The starting design was a 118-residue nanobody with no settled way of sitting on its target, the ribonuclease P protein component from Candidatus Wildermuthbacteria. All structures here, and the effects of all sequence changes, were inferred from computer predictions of the interface rather than measured.

Target sequence: MLPRIHRLKKKKDFDVVFKGKKGAEEDGLVFRFVPNKLEYGRFGFVIGKNVSSRATVRNLVRRRLSALVRKHALEEKYWIDGIFVAKPGLELKKNKELEEIMIRLVKKIGLPQGAA

Starting nanobody: QVQLVETGGGLVQPGGSLKLSCAASGSILYLYSMGWYRQAPGKQRELVATMDNLGSTKSEDSVKGRFTISRDNAKNTVYLQMNSLKPEDTAVYYCNAEELYNGENDYWGQGTQVTVSS

Structure prediction before any mutation:
């Protein structure tokens, strides 16, 4: 689970990311982002009812994506505000598949590393 | 904090068309996933069509090829174009806005009746 300072929570912050229109998609996982002026990353996760009408399923997908962000230290590596958006079918992916999708997606985008 | 008002329902013959409108009181662009639902007498409310915050749309199998969701950003309005209507489409149709940045809030309109009868 991401620490609170690494979670994108405010309406205006989500709006800024989506208005920026930067991003990519890989196998049903969309990533949108903007650079920020913080020296760390913040991440949000969007799983709509088009993925599942069941809140328990949507929350599980959110938790799995959040855990993968932390596993790969994306919040430490990149100085961005980023949002992962799930499309229908993503809830059916195994953990290994989901991880591979996220890694390919991040690599495809080529985000600049902000490490000291 | 979004108020939704559906219009465009009515009585129509089988094979006819209707276009439903859902006017929103606040900006629905980017921060909301929009949907049309329907509820027939004695049945559970069911999803009909969705538009995610990125503009991607989906119509459910029961209405595939006949119903299309669309949006007019300038009017802050979402539409459901309903073609080749069948008696089975008779229901109250509801507009829904799912708040994406918070994940928990849904906003619903009051519904508009669609009746398909000869």
């Amino acid at each position: 689970m991401l620490p609170r300072i690494h979670r994108l929570k405010k309406k205006k912050d989500f709006d800024v990311v989506f208005k920026g229109k930067k991003g990519a998609e890989e196998d049903g996982l969309v990533f949108r982002f903007v650079p920020n002026k913080l020296e760390y990353g913040r991440f949000g996760f969007v799983i709509g009812k088009n993925v599942s009408s069941r809140a328990t399923v949507r929350n599980l997908v959110r938790r799995r994506l959040s855990a993968l962000v932390r596993k790969h230290a994306l919040e430490e590596k990149y100085w961005i505000d980023g949002i992962f958006v799930a499309k229908p079918g993503l809830e059916l992916k195994k953990n290994k598949e989901l991880e591979e999708i996220m890694i390919r997606l991040v690599k495809k985008i080529g985000l600049p590393q902000g490490a000291a | 904090q979004v108020q939704l008002v559906e219009t465009g329902g009515g009585l129509v013959q089988p094979g006819g068309s209707l276009k439903l409108s859902c006017a929103a009181s606040g900006s629905i662009l980017y921060l909301y996933s929009m949907g049309w639902y329907r509820q027939a007498p004695g049945k559970q409310r069911e999803l009909v069509a969705t538009m995610d915050n990125l503009g991607s749309t989906k119509s459910e199998d029961s209405v595939k090829g006949r119903f299309t969701i669309s949006r007019d950003n300038a009017k802050n309005t979402v539409y459901l174009q309903m073609n080749s209507l069948k008696p089975e489409d008779t229901a109250v149709y509801y507009c829904n806005a799912e708040e994406l940045y918070n994940g928990e809030n849904d906003y619903w309109g009051q519904g508009t009746q669609v009746t398909v009868s000869s």

Residues are numbered sequentially along each chain, without an antibody numbering scheme. Every swap was in the nanobody, and each mutant was built on and compared with the reference, the best design up to that point.

The first mutant was p.Leu54Val + p.Leu100Arg, in CDR2 and CDR3 respectively. Without a reliable pose, neither leucine had known contacts. The pair was predicted to destabilize the complex. Both swaps gave up some hydrophobic surface, and arginine added positive charge against an already basic target, but either could have been responsible.

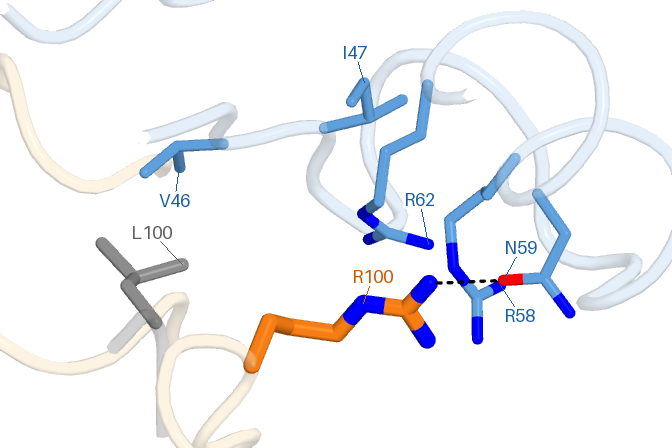
The p.Leu100Arg swap near target Val46, Ile47 and Arg62, with the old side chain in gray, the new one in orange and target residues in blue. Only one of the repeated predictions is pictured each time, with dashes for its possible hydrogen bonds; the description keeps to bonds found in a majority of the models.

In CDR3, p.Tyr101Glu + p.Gly103Gln replaced an aromatic ring and a flexible glycine, neither with an assignable partner. The prediction was a less stable complex, still without a dependable pose. Losing the ring or restricting the backbone might each have mattered.

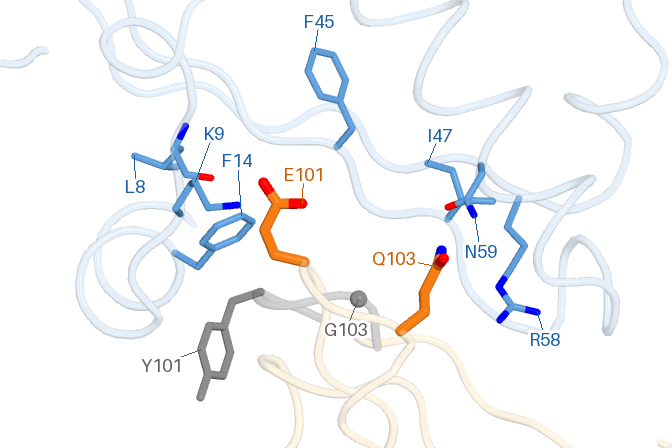
The p.Tyr101Glu + p.Gly103Gln swaps near target Lys9, Phe14 and Arg58.

Further along CDR3, p.Asp106Tyr exchanged a small acid, its contacts unknown, for a large ring. This was predicted to destabilize the complex. No pose emerged to explain why, though tyrosine's bulk or the lost charge may have suited the site poorly.

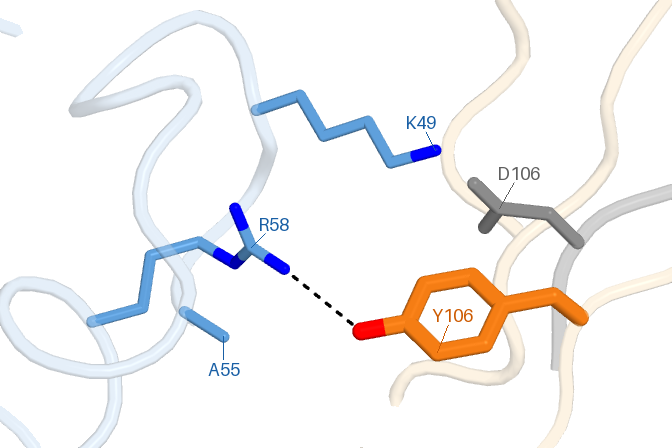
The p.Asp106Tyr swap near target Lys49, Ala55 and Arg58.

The CDR1 mutant p.Leu31Gln + p.Tyr32Trp altered two neighbors that likewise lacked defined contacts. Predicted stability fell, and the placement stayed uncertain. The cost could have come from making position 31 polar or from enlarging position 32.

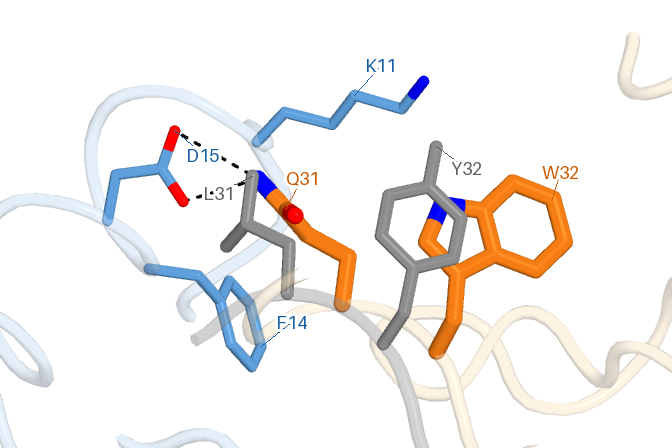
The p.Leu31Gln + p.Tyr32Trp swaps near target Lys11, Phe14 and Asp15.

Just upstream, p.Leu29Phe + p.Tyr30Glu added one ring and traded another for an acid, again at residues with no known partners. Predicted stability was essentially unchanged. With neither design firmly placed, this said little about either position.

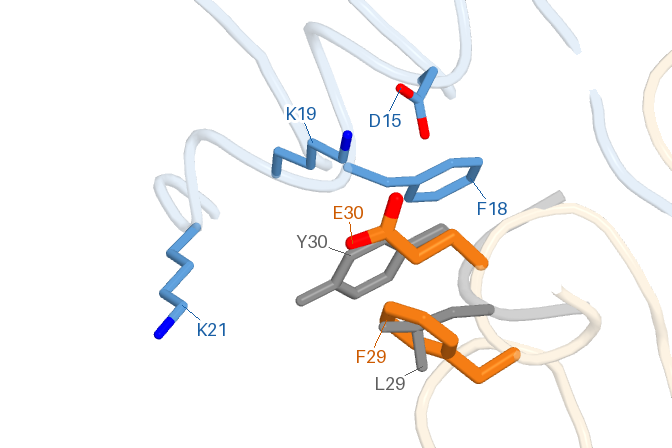
The p.Leu29Phe + p.Tyr30Glu swaps near target Asp15, Phe18 and Lys19.

Next, p.Ser56Thr + p.Asp106Asn added a methyl group in CDR2 and removed a charge in CDR3, where contacts were still undefined. The complex was predicted to be about as stable as before, and no pose took hold. Unlike tyrosine, asparagine kept the size of Asp106, which perhaps made it easier to accommodate.

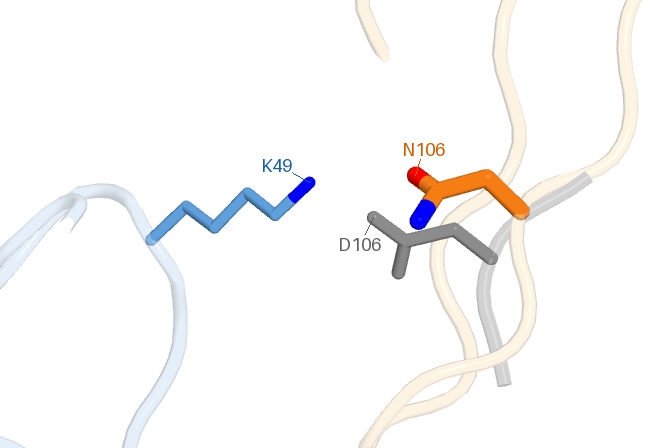
The p.Asp106Asn swap near target Lys49.

The single swap p.Tyr30Val shrank a CDR1 residue that had no established partner. It made no appreciable difference to predicted stability. The nanobody remained unplaced, so there were no contacts to interpret.

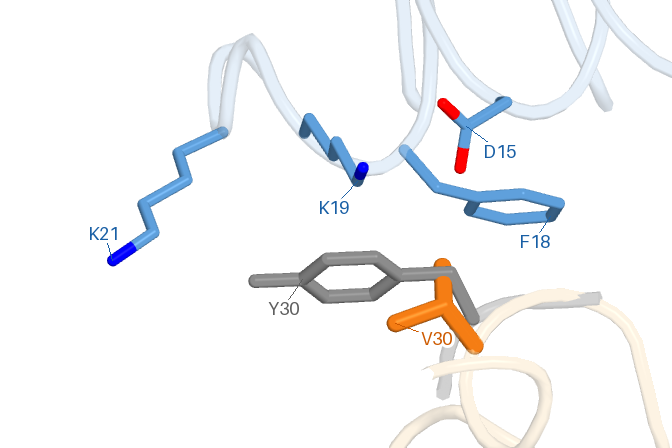
The p.Tyr30Val swap near target Asp15, Phe18 and Lys19.

In CDR2, p.Lys58Arg kept the positive charge of a lysine whose contacts were unknown. It was predicted to stabilize the complex, and this mutant became the reference. A credible pose appeared, with the new arginine lying against target Asn50 and hydrogen bonding to its backbone. Arginine's flat guanidinium group offers more hydrogen-bond donors and a broader face than lysine's amine, which probably helped it settle on this target loop.

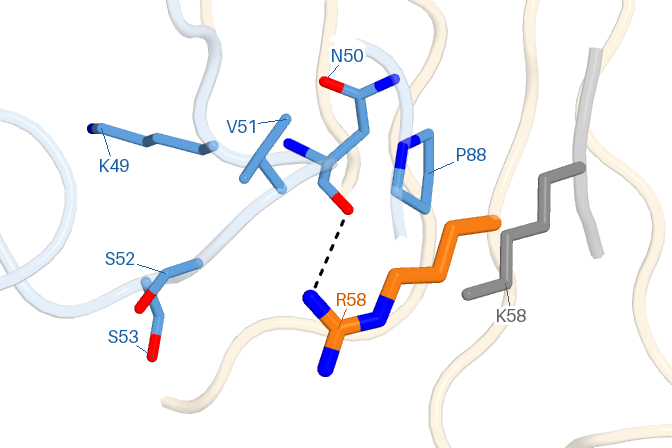
The p.Lys58Arg swap beside target Lys49, Asn50 and Val51.

In that reference, CDR3 Leu100 rested on Val46, in a strand of the target. The swap p.Leu100Asp was predicted to destabilize the complex, and the pose became unreliable. A short carboxylate is costly to strip of water and cannot replace leucine's nonpolar contact. This fitted the earlier arginine mutant, suggesting that the site disfavored either charge.

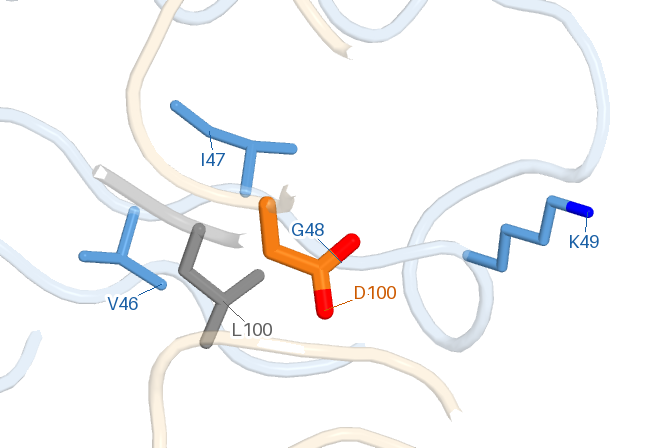
The p.Leu100Asp swap near target Val46, Ile47 and Lys49.

The swap p.Leu31Glu changed a CDR1 leucine that lay against Lys11, Phe14 and Asp15 on a target helix. A less stable complex was predicted, with no trustworthy pose. Although glutamate might have paired with Lys11, it would also have faced Asp15 and covered Phe14 poorly. The earlier glutamine mutant was consistent with a need for hydrophobic character here.

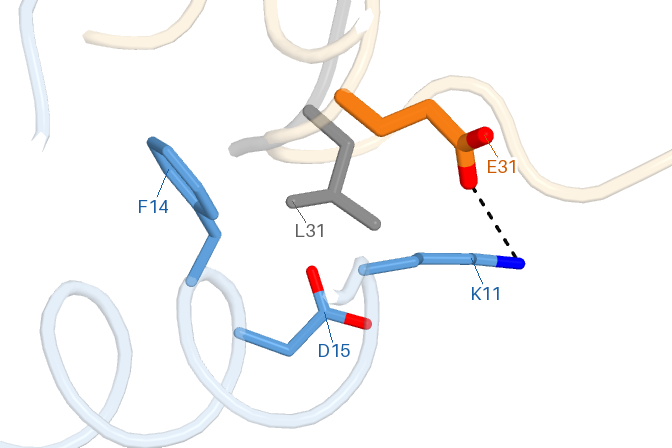
The p.Leu31Glu swap near target Lys11, Phe14 and Asp15.

The mutant p.Tyr101Trp + p.Asp106Glu enlarged two CDR3 residues. Tyr101 had leaned on target Lys11 and Phe14, while Asp106 had formed a salt bridge with target Lys49. Together the swaps were predicted to stabilize the complex greatly, and both entered the reference.

Trp101 kept the tyrosine's partners and also reached target Lys9 and Lys10, whereas Glu106 only grazed Lys49. Elsewhere in the nanobody, Leu100 gained contact with Phe14 and Ser56 hydrogen bonded to Asn50. Meanwhile, nanobody Arg58 lost its bond to the Asn50 backbone, and Glu98 lost its packing and backbone hydrogen bond with Lys49. A broad indole suits a surface of phenylalanine and lysine methylene groups, making tryptophan the likelier contributor, though neither swap was tested alone.

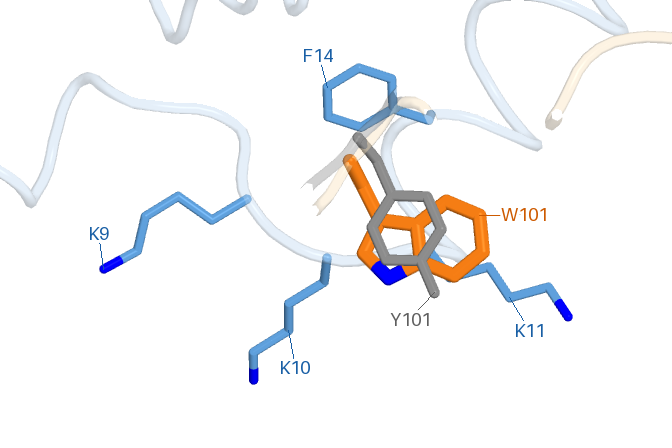
The p.Tyr101Trp swap among target Lys9, Lys10, Lys11 and Phe14.

In p.Tyr32Leu + p.Arg58Tyr, the outgoing CDR1 tyrosine had only brushed target Lys11, and the CDR2 arginine had lain against target Asn50. Predicted stability dropped sharply, and the pose was no longer dependable. Tyrosine may have been too rigid to fit the loop as arginine did, but Tyr32 could also have been supporting the nanobody's own loops.

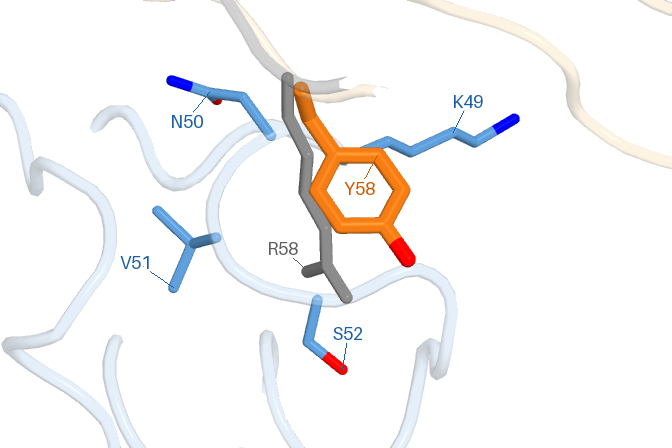
The p.Arg58Tyr swap, laid onto the earlier design's pose, near target Lys49, Asn50 and Val51.

The swap p.Tyr30Lys removed a CDR1 ring that sat against target Phe18. The complex was predicted to be neither more nor less stable. Lysine made only glancing contact with Phe18 and Lys19, so the ring's packing was apparently dispensable. Tyr30 stayed in the reference.

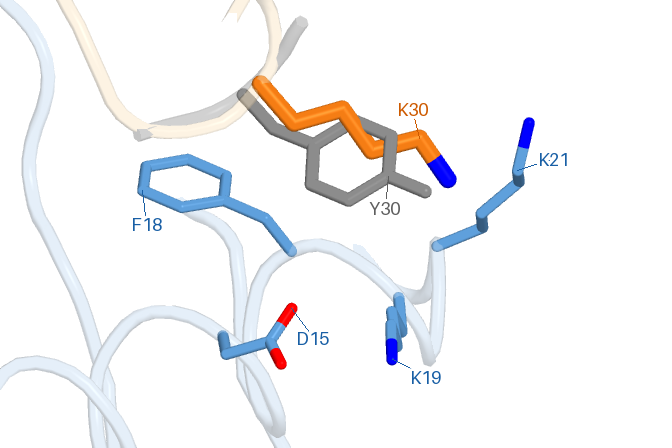
The p.Tyr30Lys swap near target Asp15, Phe18 and Lys19.

The mutant p.Tyr30Ile + p.Arg58Asp replaced both the ring on target Phe18 and the arginine on target Asn50. It was predicted to destabilize the complex severely, leaving no clear pose. Position 30 had tolerated other residues, so suspicion fell on the short, acidic Asp58, although this was not isolated. Since lysine had also fared worse than arginine there, reach and shape probably mattered beyond charge alone.

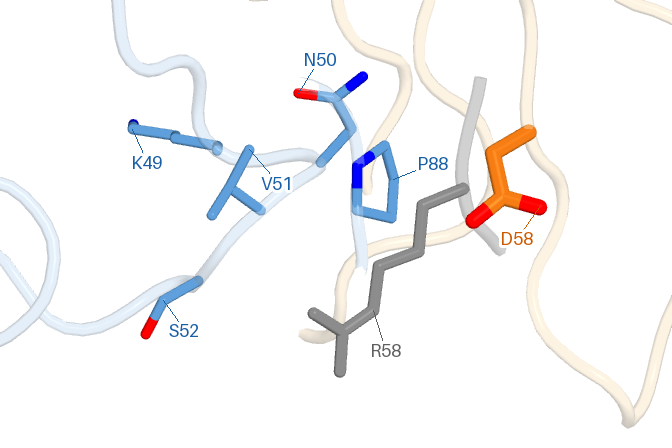
The p.Arg58Asp swap near target Lys49, Asn50 and Val51.

In CDR3, p.Gly103Glu added an acidic side chain where glycine had made no lasting target contact. This was predicted to stabilize the complex and was carried into the reference. Glu103 formed a salt bridge with Arg62 on a target helix, and nanobody Tyr30 gained a hydrogen bond to target Asp15. The new charge pair was the likely benefit. Glutamine, tried earlier alongside another swap, could not have supplied that charge.

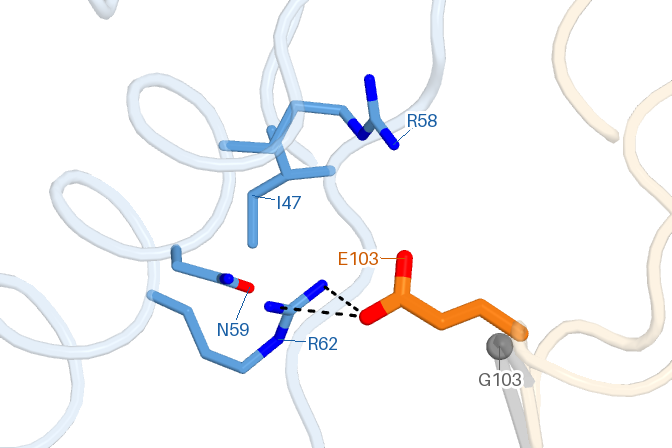
The p.Gly103Glu swap near target Ile47, Arg58 and Arg62.

The mutant p.Leu29Ile + p.Leu100Ile converted two leucines to their isomer. Leu29 had no persistent target contact, while Leu100 nestled against target Phe14, Phe18 and Val46. Predicted stability held roughly level, and the reference stood. Ile29 remained uninvolved and Ile100 kept the same partners, though Tyr30 lost its packing on target Lys19. Position 100 thus seemed to need hydrophobic bulk more than an exact shape.

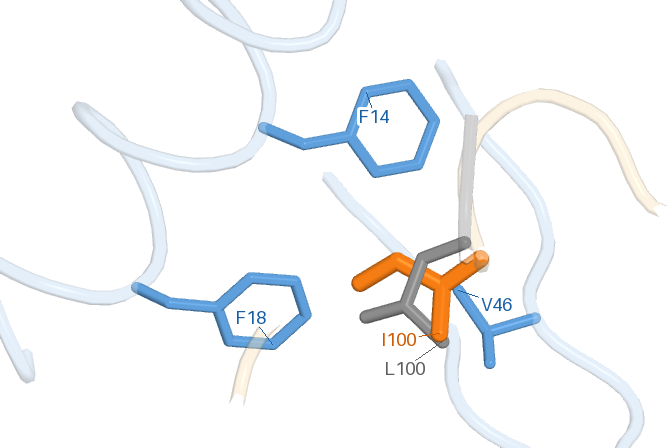
The p.Leu100Ile swap against target Phe14, Phe18 and Val46.

In CDR1, p.Ile28Ser + p.Leu29Ile changed two residues that did not consistently touch the target. No real change in stability was predicted. Neither replacement engaged the target. Nanobody Ser27 gained a hydrogen bond to target Lys11, while nanobody Thr50 and Asp52 lost their packing on target Lys49 and Asn50, respectively.

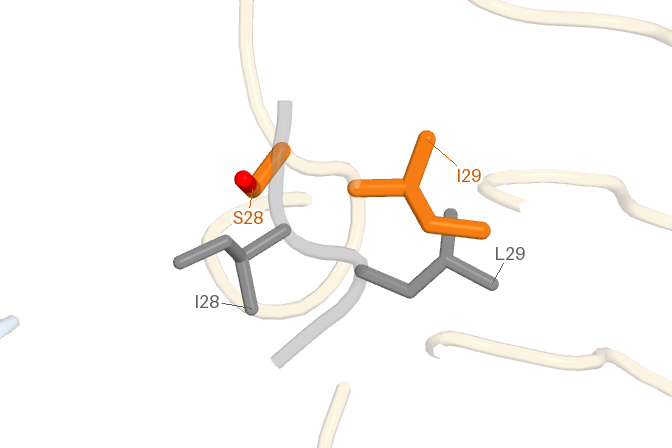
The p.Ile28Ser + p.Leu29Ile swaps, with no target residue close enough to be drawn.

On its own, p.Ile28Ser put a small hydroxyl group in place of that same unengaged isoleucine. The predicted effect on stability was negligible, so it was not kept. Ser28 made no lasting contact, and the bond from Ser27 to target Lys11 appeared again. An added hydrogen bond need not help, since it often just replaces one to water.

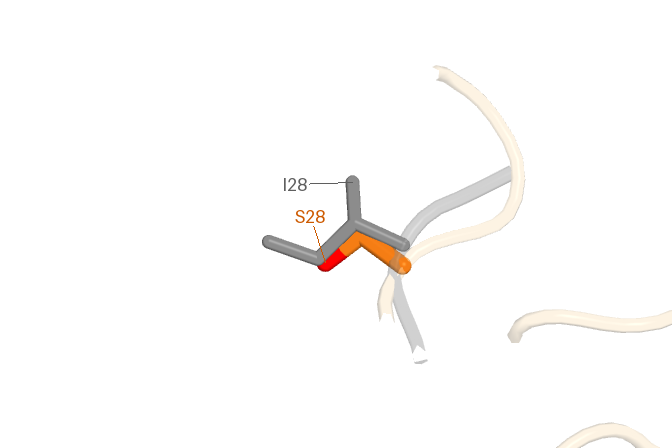
The p.Ile28Ser swap, with no target residue close enough to be drawn.

The best design overall was p.Lys58Arg + p.Tyr101Trp + p.Gly103Glu + p.Asp106Glu. It had a well-defined modelled interface and was predicted to form a far more stable complex than the start.

Final nanobody: QVQLVETGGGLVQPGGSLKLSCAASGSILYLYSMGWYRQAPGKQRELVATMDNLGSTRSEDSVKGRFTISRDNAKNTVYLQMNSLKPEDTAVYYCNAEELWNEENEYWGQGTQVTVSS

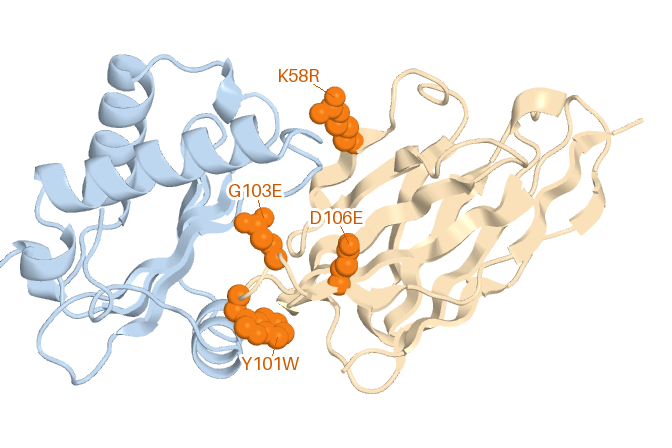
The whole final complex, with the target in pale blue, the nanobody in pale orange and side chains that differ from the start as orange spheres.

The predictions favored a binder that covered the target's hydrophobic patch and made polar contacts around it. Nanobody Leu31 and Trp101 covered target Phe14 and Lys11, while Leu100 lay on Phe14, Phe18 and Val46. Nanobody Leu54 extended the cover over target Phe18, Val30 and Val85. The preferred side chains were leucine at 31, leucine or isoleucine at 100, and a large aromatic at 101.

On the polar side, target Asn50 was held by nanobody Thr50, Asp52, Ser56 and Arg58, with arginine the favored residue at 58. Target Lys49 took a hydrogen bond from framework Tyr37 and a salt bridge from Glu98, although neither was varied. Glutamate at 103 was favored for pairing with target Arg62. Nanobody positions 28 to 30 appeared tolerant.

The predictions argued against charge at 31 or 100, tyrosine at 106 and, less directly, replacing the arginine at 58. Even on this basic target, added acids were favored only where they could meet a positive partner without displacing hydrophobic packing.